# Editing a nanobody against a gammaproteobacterial host attachment protein

The nanobody covers one face of a helix on its target, a host attachment protein from Gammaproteobacteria, along with a neighboring loop and the edge of a sheet. Glutamates make one part of this face acidic, while cysteine, valine and asparagine line the turns that follow.

Target sequence: MSAAWVVVADTSRARIFSAEKPASSLVEIQTLAHPEARLHEGDLVSDTAGRDRSSGMRAHNVGHTNDAKQEEASRFASHVCETIECGRVNRHFKKLYVIAAPSFLGMLRKQQTSSVQRVIAGEVSKNLSSHNLNDIRKSLPEYL

Starting nanobody (VHH): EVQLVESGGGLVQAGGSLRLSCVASGIIISKSVMAWYRQPPGNERDWVATIYRRAIMYADSVKGRFTVSRDNAKNTLYLQMNSLEPEDTATYYCWDYKQEIWGQGTLVTVSS

Here is the predicted structure of the unmutated complex.
């Protein structure tokens, strides 16, 4: 059982690290990728901009591509939380730290079980998903 | 009543493959946190793998050799075991974390 897991995520990728002891360096143990989010991101960008500007009165039409993008992000947040729950039920970690930009952090919170919420020891409202291990470790308490 | 019934065990030579099945009733496995455990002769039960919806985790000792899957229409959990070694000899059990229920187990014997 590791002292902590650290999950660093955005809408397309989640990196999971473990710290064996509270003062340990991080070891990356798993990466989750959401290929559909990347594909939909490209499609939505090329098609969405014009529709959004035509909106106002027709929320149904304006919302279709933005709803699809949010739905894909929500599905990935669900997958990340499922992975965390697997680790929790197997007692792989004592504490959980979550690092994500504010909007995705909010999506993760909505998907978390009460059991997962009870083991969250800290959250960092930054997108560090593409950062190196040193940057990620520096964003966390010296003693996890 | 919740029941888990494992099958597919048997005798296999080292390097061989087997596929285990766990048929569930009284729960919906696609919505459950399920696991495979194994108990080597004379030893405690060891964790093998856990599956919850899209998330799957494996013990280090079986990573790359074993694969968990399920068939939702048959409400069945599978364990595909490849590159079997004598140390994989055990009774294999499926487990439901919520109901805290074991199946009867299925014996796998790997000969050298």
């Amino acid at each position: 059982m590791s002292a902590a897991w650290v999950v660093v995520a955005d809408t397309s990728r989640a990196r999971i690290f473990s710290a064996e002891k509270p003062a340990s360096s991080l070891v990356e143990i798993q990466t989750l990728a959401h290929p559909e989010a990347r594909l939909h991101e490209g499609d939505l960008v090329s098609d969405t901009a014009g529709r959004d500007r035509s909106s106002g009165m027709r929320a149904h039409n304006v919302g279709h591509t933005n709803d699809a993008k949010q739905e894909e992000a929500s599905r990935f947040a669900s997958h990340v939380c499922e992975t965390i729950e697997c680790g929790r039920v197997n007692r792989h970690f004592k504490k959980l730290y979550v690092i994500a930009a504010p909007s995705f952090l909010g999506m993760l919170r909505k998907q978390q079980t009460s059991s997962v919420q009870r083991v969250i020891a800290g959250e960092v409202s930054k997108n560090l998903s593409s950062h190196n291990l040193n940057d990620i470790r520096k964003s966390l308490p010296e003693y996890l | 009543e919740v029941q888990l019934v494992e099958s597919g065990g048997g005798l296999v030579q080292a390097g061989g493959s087997l596929r285990l099945s766990c048929v569930a009733s009284g729960i919906i496995i696609s919505k459950s946190v399920m696991a495979w455990y194994r108990q080597p002769p004379g030893n405690e039960r060891d964790w093998v793998a856990t599956i919850y919806r899209r998330a799957i985790m494996y013990a280090d000792s079986v990573k790359g050799r074993f694969t968990v899957s399920r068939d939702n229409a048959k409400n069945t959990l599978y364990l595909q075991m490849n590159s079997l070694e004598p140390e994989d000899t055990a009774t294999y059990y499926c487990w439901d974390y919520k109901q805290e229920i074991w199946g009867q187990g299925t014996l796998v014997t790997v000969s050298s």

Every complex here is a computer model, so each binding outcome is a prediction and not a measurement. Numbering runs sequentially along each chain and follows no antibody scheme.

At the start, the binder's CDR2 lies along the helix from target H79 to N90. Binder W47 in the framework, T50 in CDR2 and Y97 in CDR3 all hydrogen-bond to target N90. Each variant is made from the current lead, the best design so far, and is compared with it.

## A55G

Binder A55, in CDR2, rests its methyl group against target E82 and T83. On the matter of A55G, predicted binding suffers badly.

The model cannot place this variant reliably. Glycine removes the methyl and frees the backbone, and either effect could unsettle the loop. The starting design remains the current lead.

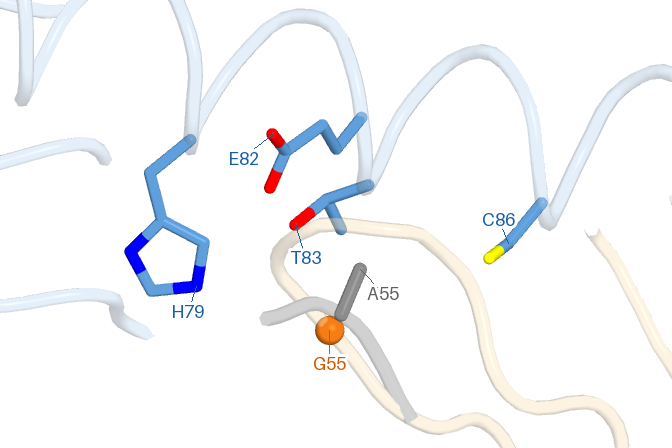
A55G laid onto the earlier pose, with the old side chain in gray, the new residue in orange and target H79, E82, T83 and C86 in blue. Each close-up shows one of several predicted models, with close polar atoms joined by dashes; a bond that most other predictions lack is treated as absent in the text.

## Y97L

Binder Y97 lies against target V89 and hydrogen-bonds to target N90. For Y97L, relative to the current lead, computed binding deteriorates sharply.

Leucine still meets target V89 but cannot make the hydrogen bond. Its branched shape may also be an awkward substitute for a flat ring, and this variant cannot separate the two effects. The edit is dropped.

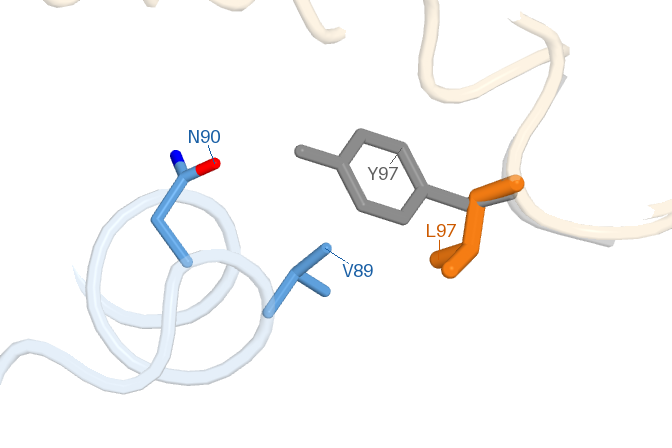
Y97L beside target V89 and N90.

## I51V/A55V

In CDR2, binder I51 only grazes target C86, while A55 sits against target E82 and T83. Per the model, I51V/A55V probably impairs recognition of the target severely.

Binder V51 makes no lasting contact, V55 adds target C86 to its neighbors, and W47 loses target H92. A branched side chain at 55 may nudge the binder out of position, although either edit could be responsible. Neither is kept.

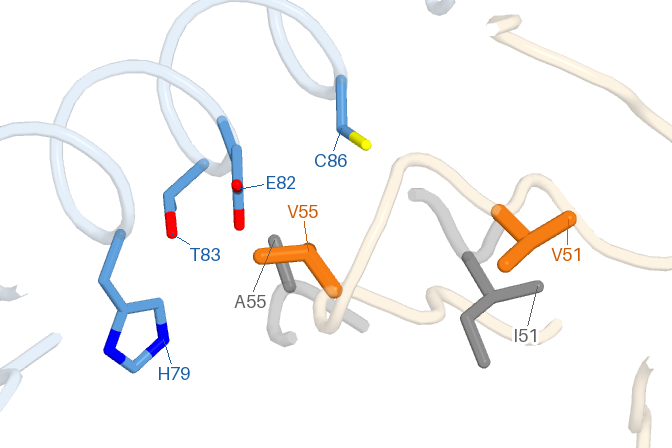
I51V/A55V with target H79, E82, T83 and C86.

## M57L

The long side chain of binder M57, in CDR2, reaches target W5, C86, G87 and H92. M57L seems to enhance predicted affinity.

Leucine touches only target C86, so the contacts do not explain the gain. It remains hydrophobic while having less flexibility to lose on binding, which may help. M57L is carried forward in the current lead.

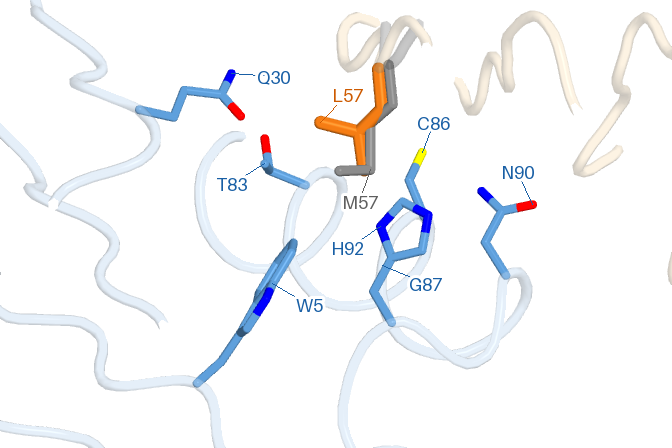
M57L among target W5, C86, G87, H92 and their neighbors.

## Y52A/R53K

In CDR2, binder Y52 lies across target E82 and E85, and R53 also leans on target E82. With Y52A/R53K, modeled binding suffers greatly.

No trustworthy pose emerges. Lysine preserves the positive charge whereas alanine removes a whole ring, so Y52A is the likelier cause, though the pair does not isolate it. Both edits are discarded.

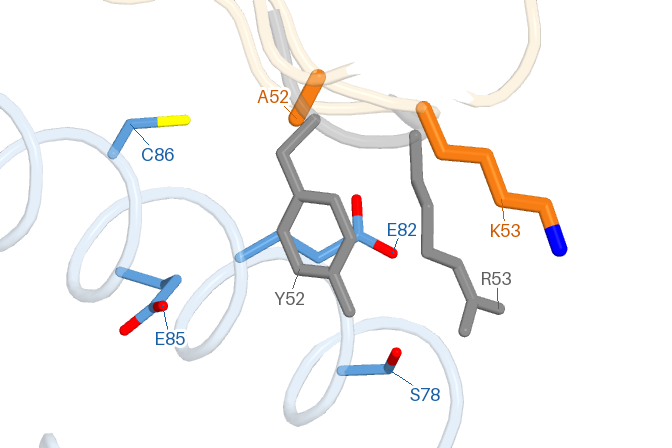
Y52A/R53K near target S78, E82, E85 and C86.

## I56Y

Binder I56, in CDR2, makes only glancing contact with target Q30. Relative to the current lead, predicted binding deteriorates steeply with I56Y.

Tyrosine likewise just brushes target Q30. Elsewhere, binder Y52 gains contact with target C86, and R54 gains a backbone hydrogen bond to target H79. These additions do not account for the loss. The current lead keeps I56.

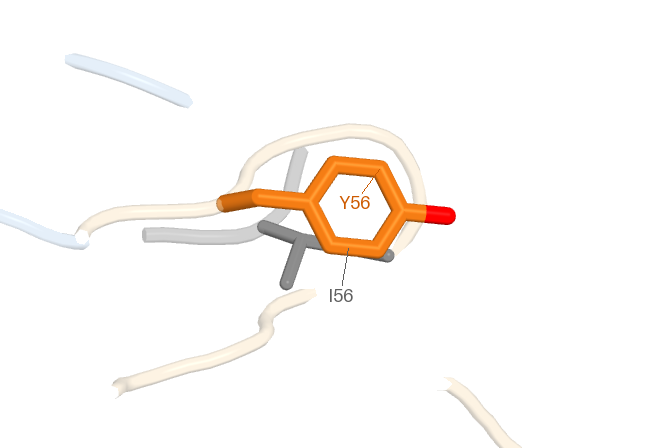
I56Y, with no target residue near enough to be drawn.

## V33I/M34L

In CDR1, binder V33 hardly reaches target V89, and M34 has no consistent target contact. Per the model, V33I/M34L probably enhances recognition of the target.

Binder I33 now settles against target E85 and V89, while L34 stays out of the interface. Isoleucine's extra carbon plausibly closes a gap beside the helix, but L34 could also help from within the fold. Both edits join M57L in the current lead.

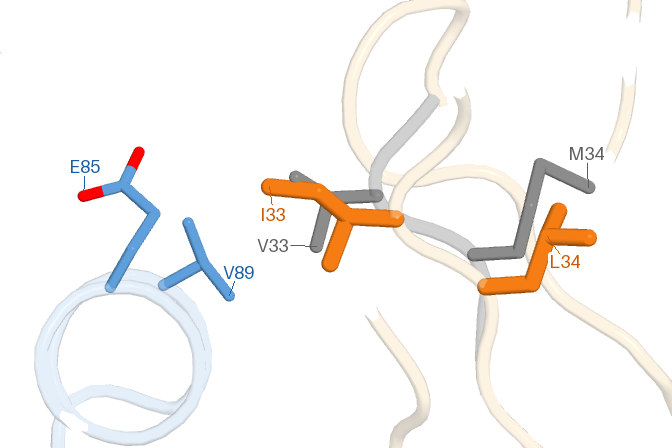
V33I/M34L with target E85 and V89.

## Y52D

This edit replaces the ring of binder Y52, which covers target E82 and E85, with a short acidic group. Y52D seems to diminish predicted affinity drastically.

The variant has no dependable pose. Aspartate gives up the ring's broad surface and would put a negative charge beside two glutamates, and both probably count against it. It is not adopted.

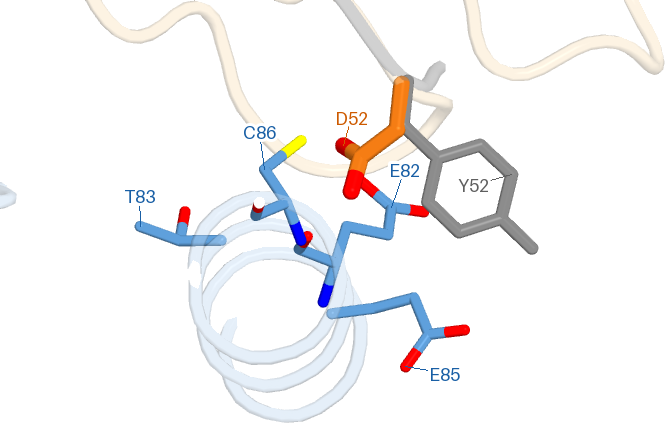
Y52D laid onto the earlier pose, with target E82, T83, E85 and C86.

## T50L/I56V

Binder T50 contacts target C86 and hydrogen-bonds to target N90, while I56 skims target Q30. On the matter of T50L/I56V, computed binding suffers.

Binder L50 keeps the contact with target C86 but has no hydroxyl to offer, and V56 makes no stable contact. Binder Y97 also loses its hydrogen bond and packing with target N90. Replacing a small polar partner of that asparagine with a bulkier, nonpolar one is a plausible cause, though I56V may contribute. The pair is dropped.

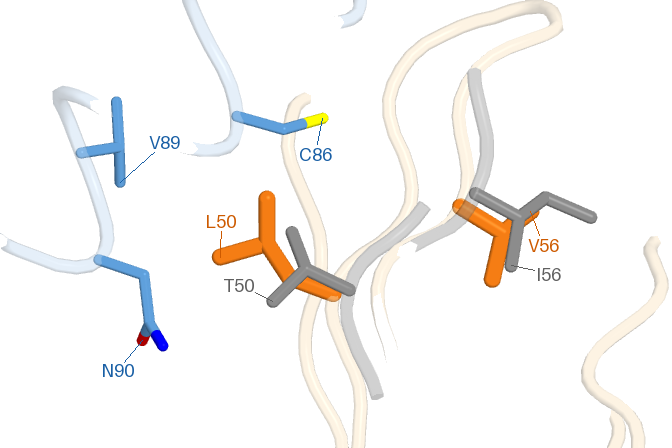
T50L/I56V with target C86, V89 and N90.

## Y97A

In the current lead, binder Y97 touches target V89 and N90 and hydrogen-bonds to the latter. For Y97A, relative to that design, predicted binding improves.

Alanine still touches target V89. Binder Y37, in the framework, now hydrogen-bonds to target N90, binder T50 adds packing on the same asparagine, and binder L57 reaches target T83. A small side chain may let these neighbors settle onto the helix in a way that the bulkier leucine does not, although Y97L is tested on an earlier design. Y97A is carried forward.

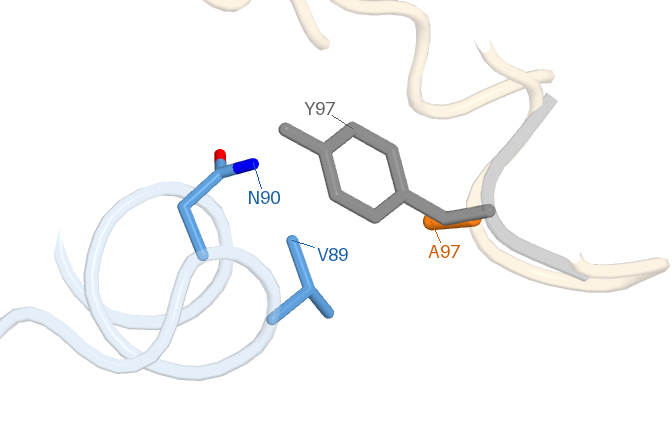
Y97A beside target V89 and N90.

## R53N/W95Y

Binder R53 lies against target E82, and W95, in CDR3, rests on target V89. Per the model, R53N/W95Y probably impairs recognition of the target by a wide margin.

Binder N53 touches and hydrogen-bonds to target E82, but binder R54 loses both its salt bridge and its backbone hydrogen bond to that glutamate. The smaller ring of Y95 no longer holds on to the target. The cost may come from the acidic patch, from the valine contact or from both. Neither edit is retained.

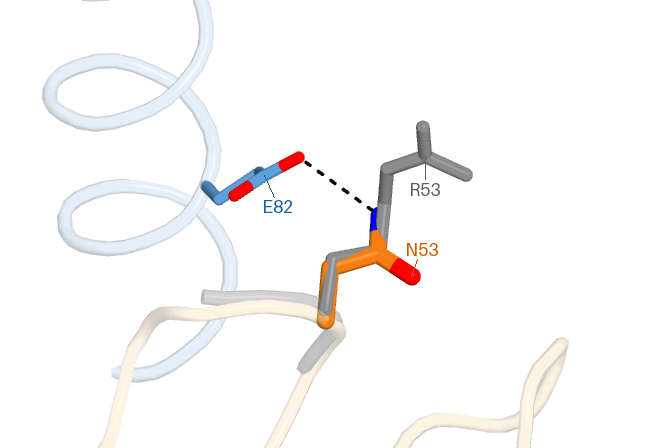
R53N beside target E82.

## T50M

Binder T50 now fits against target C86 and N90, still hydrogen-bonding to the asparagine. T50M seems to diminish computed affinity greatly.

Methionine touches both residues but loses the hydrogen bond. Binder Y52 gains target C86, while A97 leaves target V89 and framework K63 loses its hydrogen bond to the backbone of target I29. Together with T50L/I56V, this suggests that position 50 needs threonine's small size, its hydroxyl or both. T50 stays.

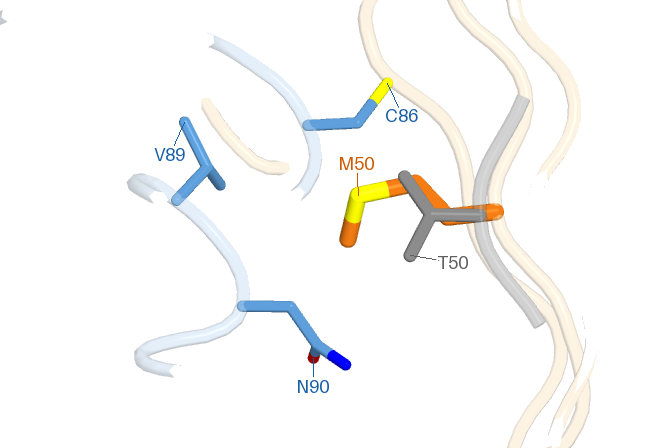
T50M with target C86, V89 and N90.

## Y52T

Here a small, uncharged side chain replaces binder Y52 over target E82 and E85. With Y52T, predicted binding suffers heavily.

The model finds no convincing placement. Since threonine brings no negative charge, repulsion cannot be the whole story at this position, and the missing ring probably matters in itself. The edit is set aside.

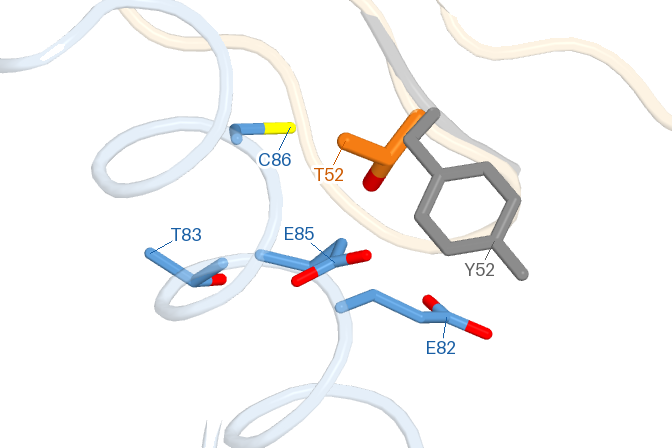
Y52T laid onto the earlier pose, with target E82, T83, E85 and C86.

## Y52M

Methionine offers a long, flexible chain where binder Y52 meets target E82 and E85. Compared with the current lead, modeled binding deteriorates sharply for Y52M.

Binder M52 reaches both glutamates and target C86, but the whole nanobody shifts. Binder W47 trades target H92 for V89, and binder E100 meets target S114. Binder I33 loses target V89, and Y37 loses its hydrogen bond to target N90. The flat, rigid tyrosine may set the binder's orientation in a way that a flexible chain cannot. Y52 is retained.

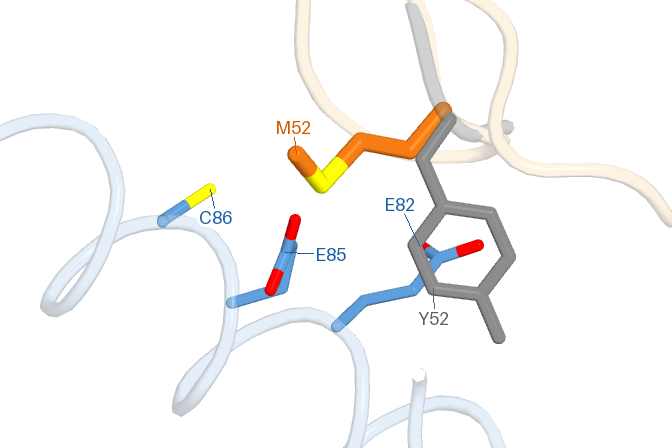
Y52M with target E82, E85 and C86, the old binder laid onto the new pose.

## A55L

Leucine adds considerable bulk where binder A55 meets target E82 and T83. Per the model, A55L probably impairs recognition of the target severely.

The pose is too uncertain to read contacts from. Taken with the glycine and valine variants, the result suggests a tight space that suits a methyl group and little more. A55 stays.

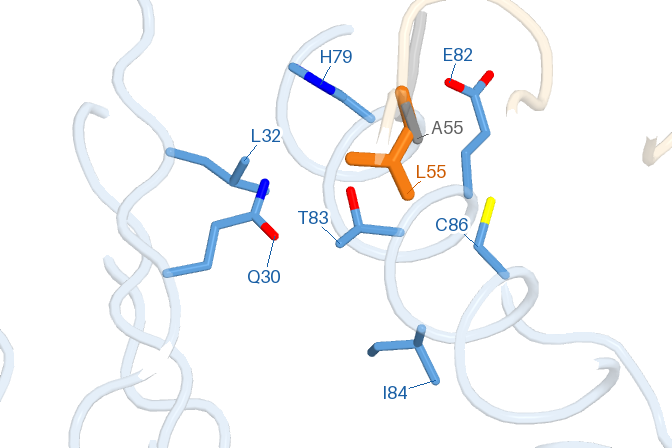
A55L laid onto the earlier pose, with target residues including H79, E82, T83 and C86.

## Y52R/L57I

Binder Y52 spans target E82 and E85, and L57 contacts target T83 and C86. Y52R/L57I seems to cut predicted affinity steeply.

No reliable pose results. Arginine looks like a natural partner for two glutamates, but its charge may not make up for the lost ring. Isoleucine's branch near the backbone could add a cost of its own. Both edits are dropped.

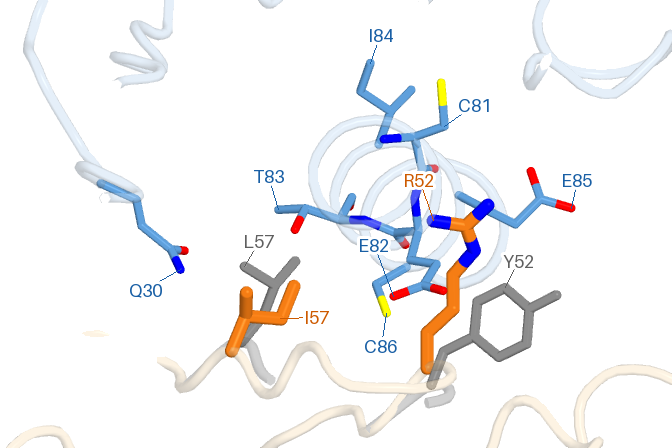
Y52R/L57I laid onto the earlier pose, with target residues including E82, T83, E85 and C86.

## R54Y/A97G

Binder R54, in CDR2, hydrogen-bonds to target S78 and the backbone of target R75, and lies against target H79. It also holds target E82 through a salt bridge and a hydrogen bond from its own backbone. Binder A97 touches target V89. On the matter of R54Y/A97G, predicted binding suffers.

Binder Y54 keeps only the backbone bond to target E82, G97 scarcely reaches target V89, and K63 loses its bond to target I29. Losing arginine's polar network is a likely cause, but the glycine may share the blame. The current lead is unchanged.

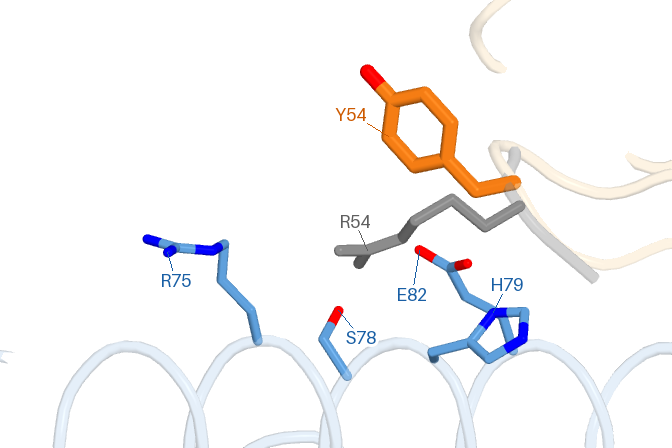
R54Y with target R75, S78, H79 and E82.

## L57D

This edit puts a carboxylate where binder L57 rests on target T83 and C86. For L57D, relative to the current lead, computed binding deteriorates greatly.

Aspartate exchanges that packing for hydrogen bonds to target N90 and H92. Binder Y37 loses its own bond to target N90, and K63 loses its bond to the backbone of target I29. The new bonds probably fail to repay the lost packing and the cost of stripping water from a charge. The edit is not kept.

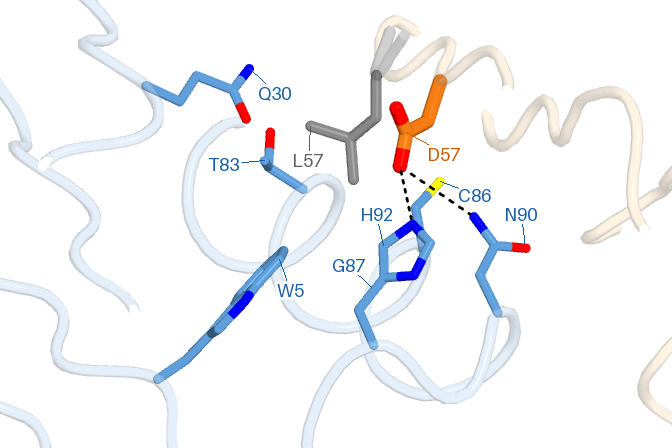
L57D among target T83, C86, N90, H92 and their neighbors.

## V33I/M34L/M57L/Y97A

The best design overall carries V33I/M34L/M57L/Y97A. It is predicted to bind far better than the starting nanobody, and its interface is modeled with confidence.

Final sequence: EVQLVESGGGLVQAGGSLRLSCVASGIIISKSILAWYRQPPGNERDWVATIYRRAILYADSVKGRFTVSRDNAKNTLYLQMNSLEPEDTATYYCWDAKQEIWGQGTLVTVSS

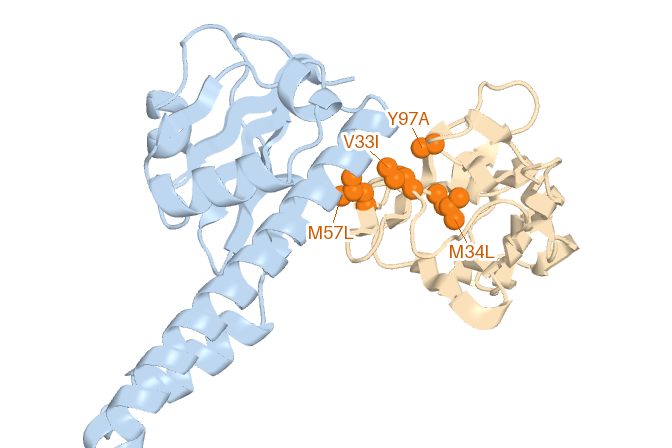
The whole final complex, with the target in pale blue, the binder in pale orange and the side chains that differ from the start as orange spheres.

## What this target wants from a binder

At the acidic part of the helix, the predictions favor keeping binder Y52, R53, R54 and A55. Tyrosine at 52 lies across target E82 and E85, and every variant that replaces it fares far worse. The arginines suit target E82, although they are edited only in pairs with other positions. Position 55 favors alanine over both smaller and larger residues.

Around target C86, V89 and N90, the predictions favor compact side chains among the aromatic binder residues Y37, W47 and W95. That means threonine at 50 to hydrogen-bond to target N90, a hydrophobic leucine at 57, and alanine at 97. Isoleucine at 33, tested only together with L34, adds packing on target E85 and V89.

The models argue against negative charge at binder positions 52 and 57, long nonpolar side chains at 50, tyrosine at 56 and leucine at 97. They also caution against judging a residue by its own contacts alone: on this surface, a side chain that touches less of the target can give a better predicted binder.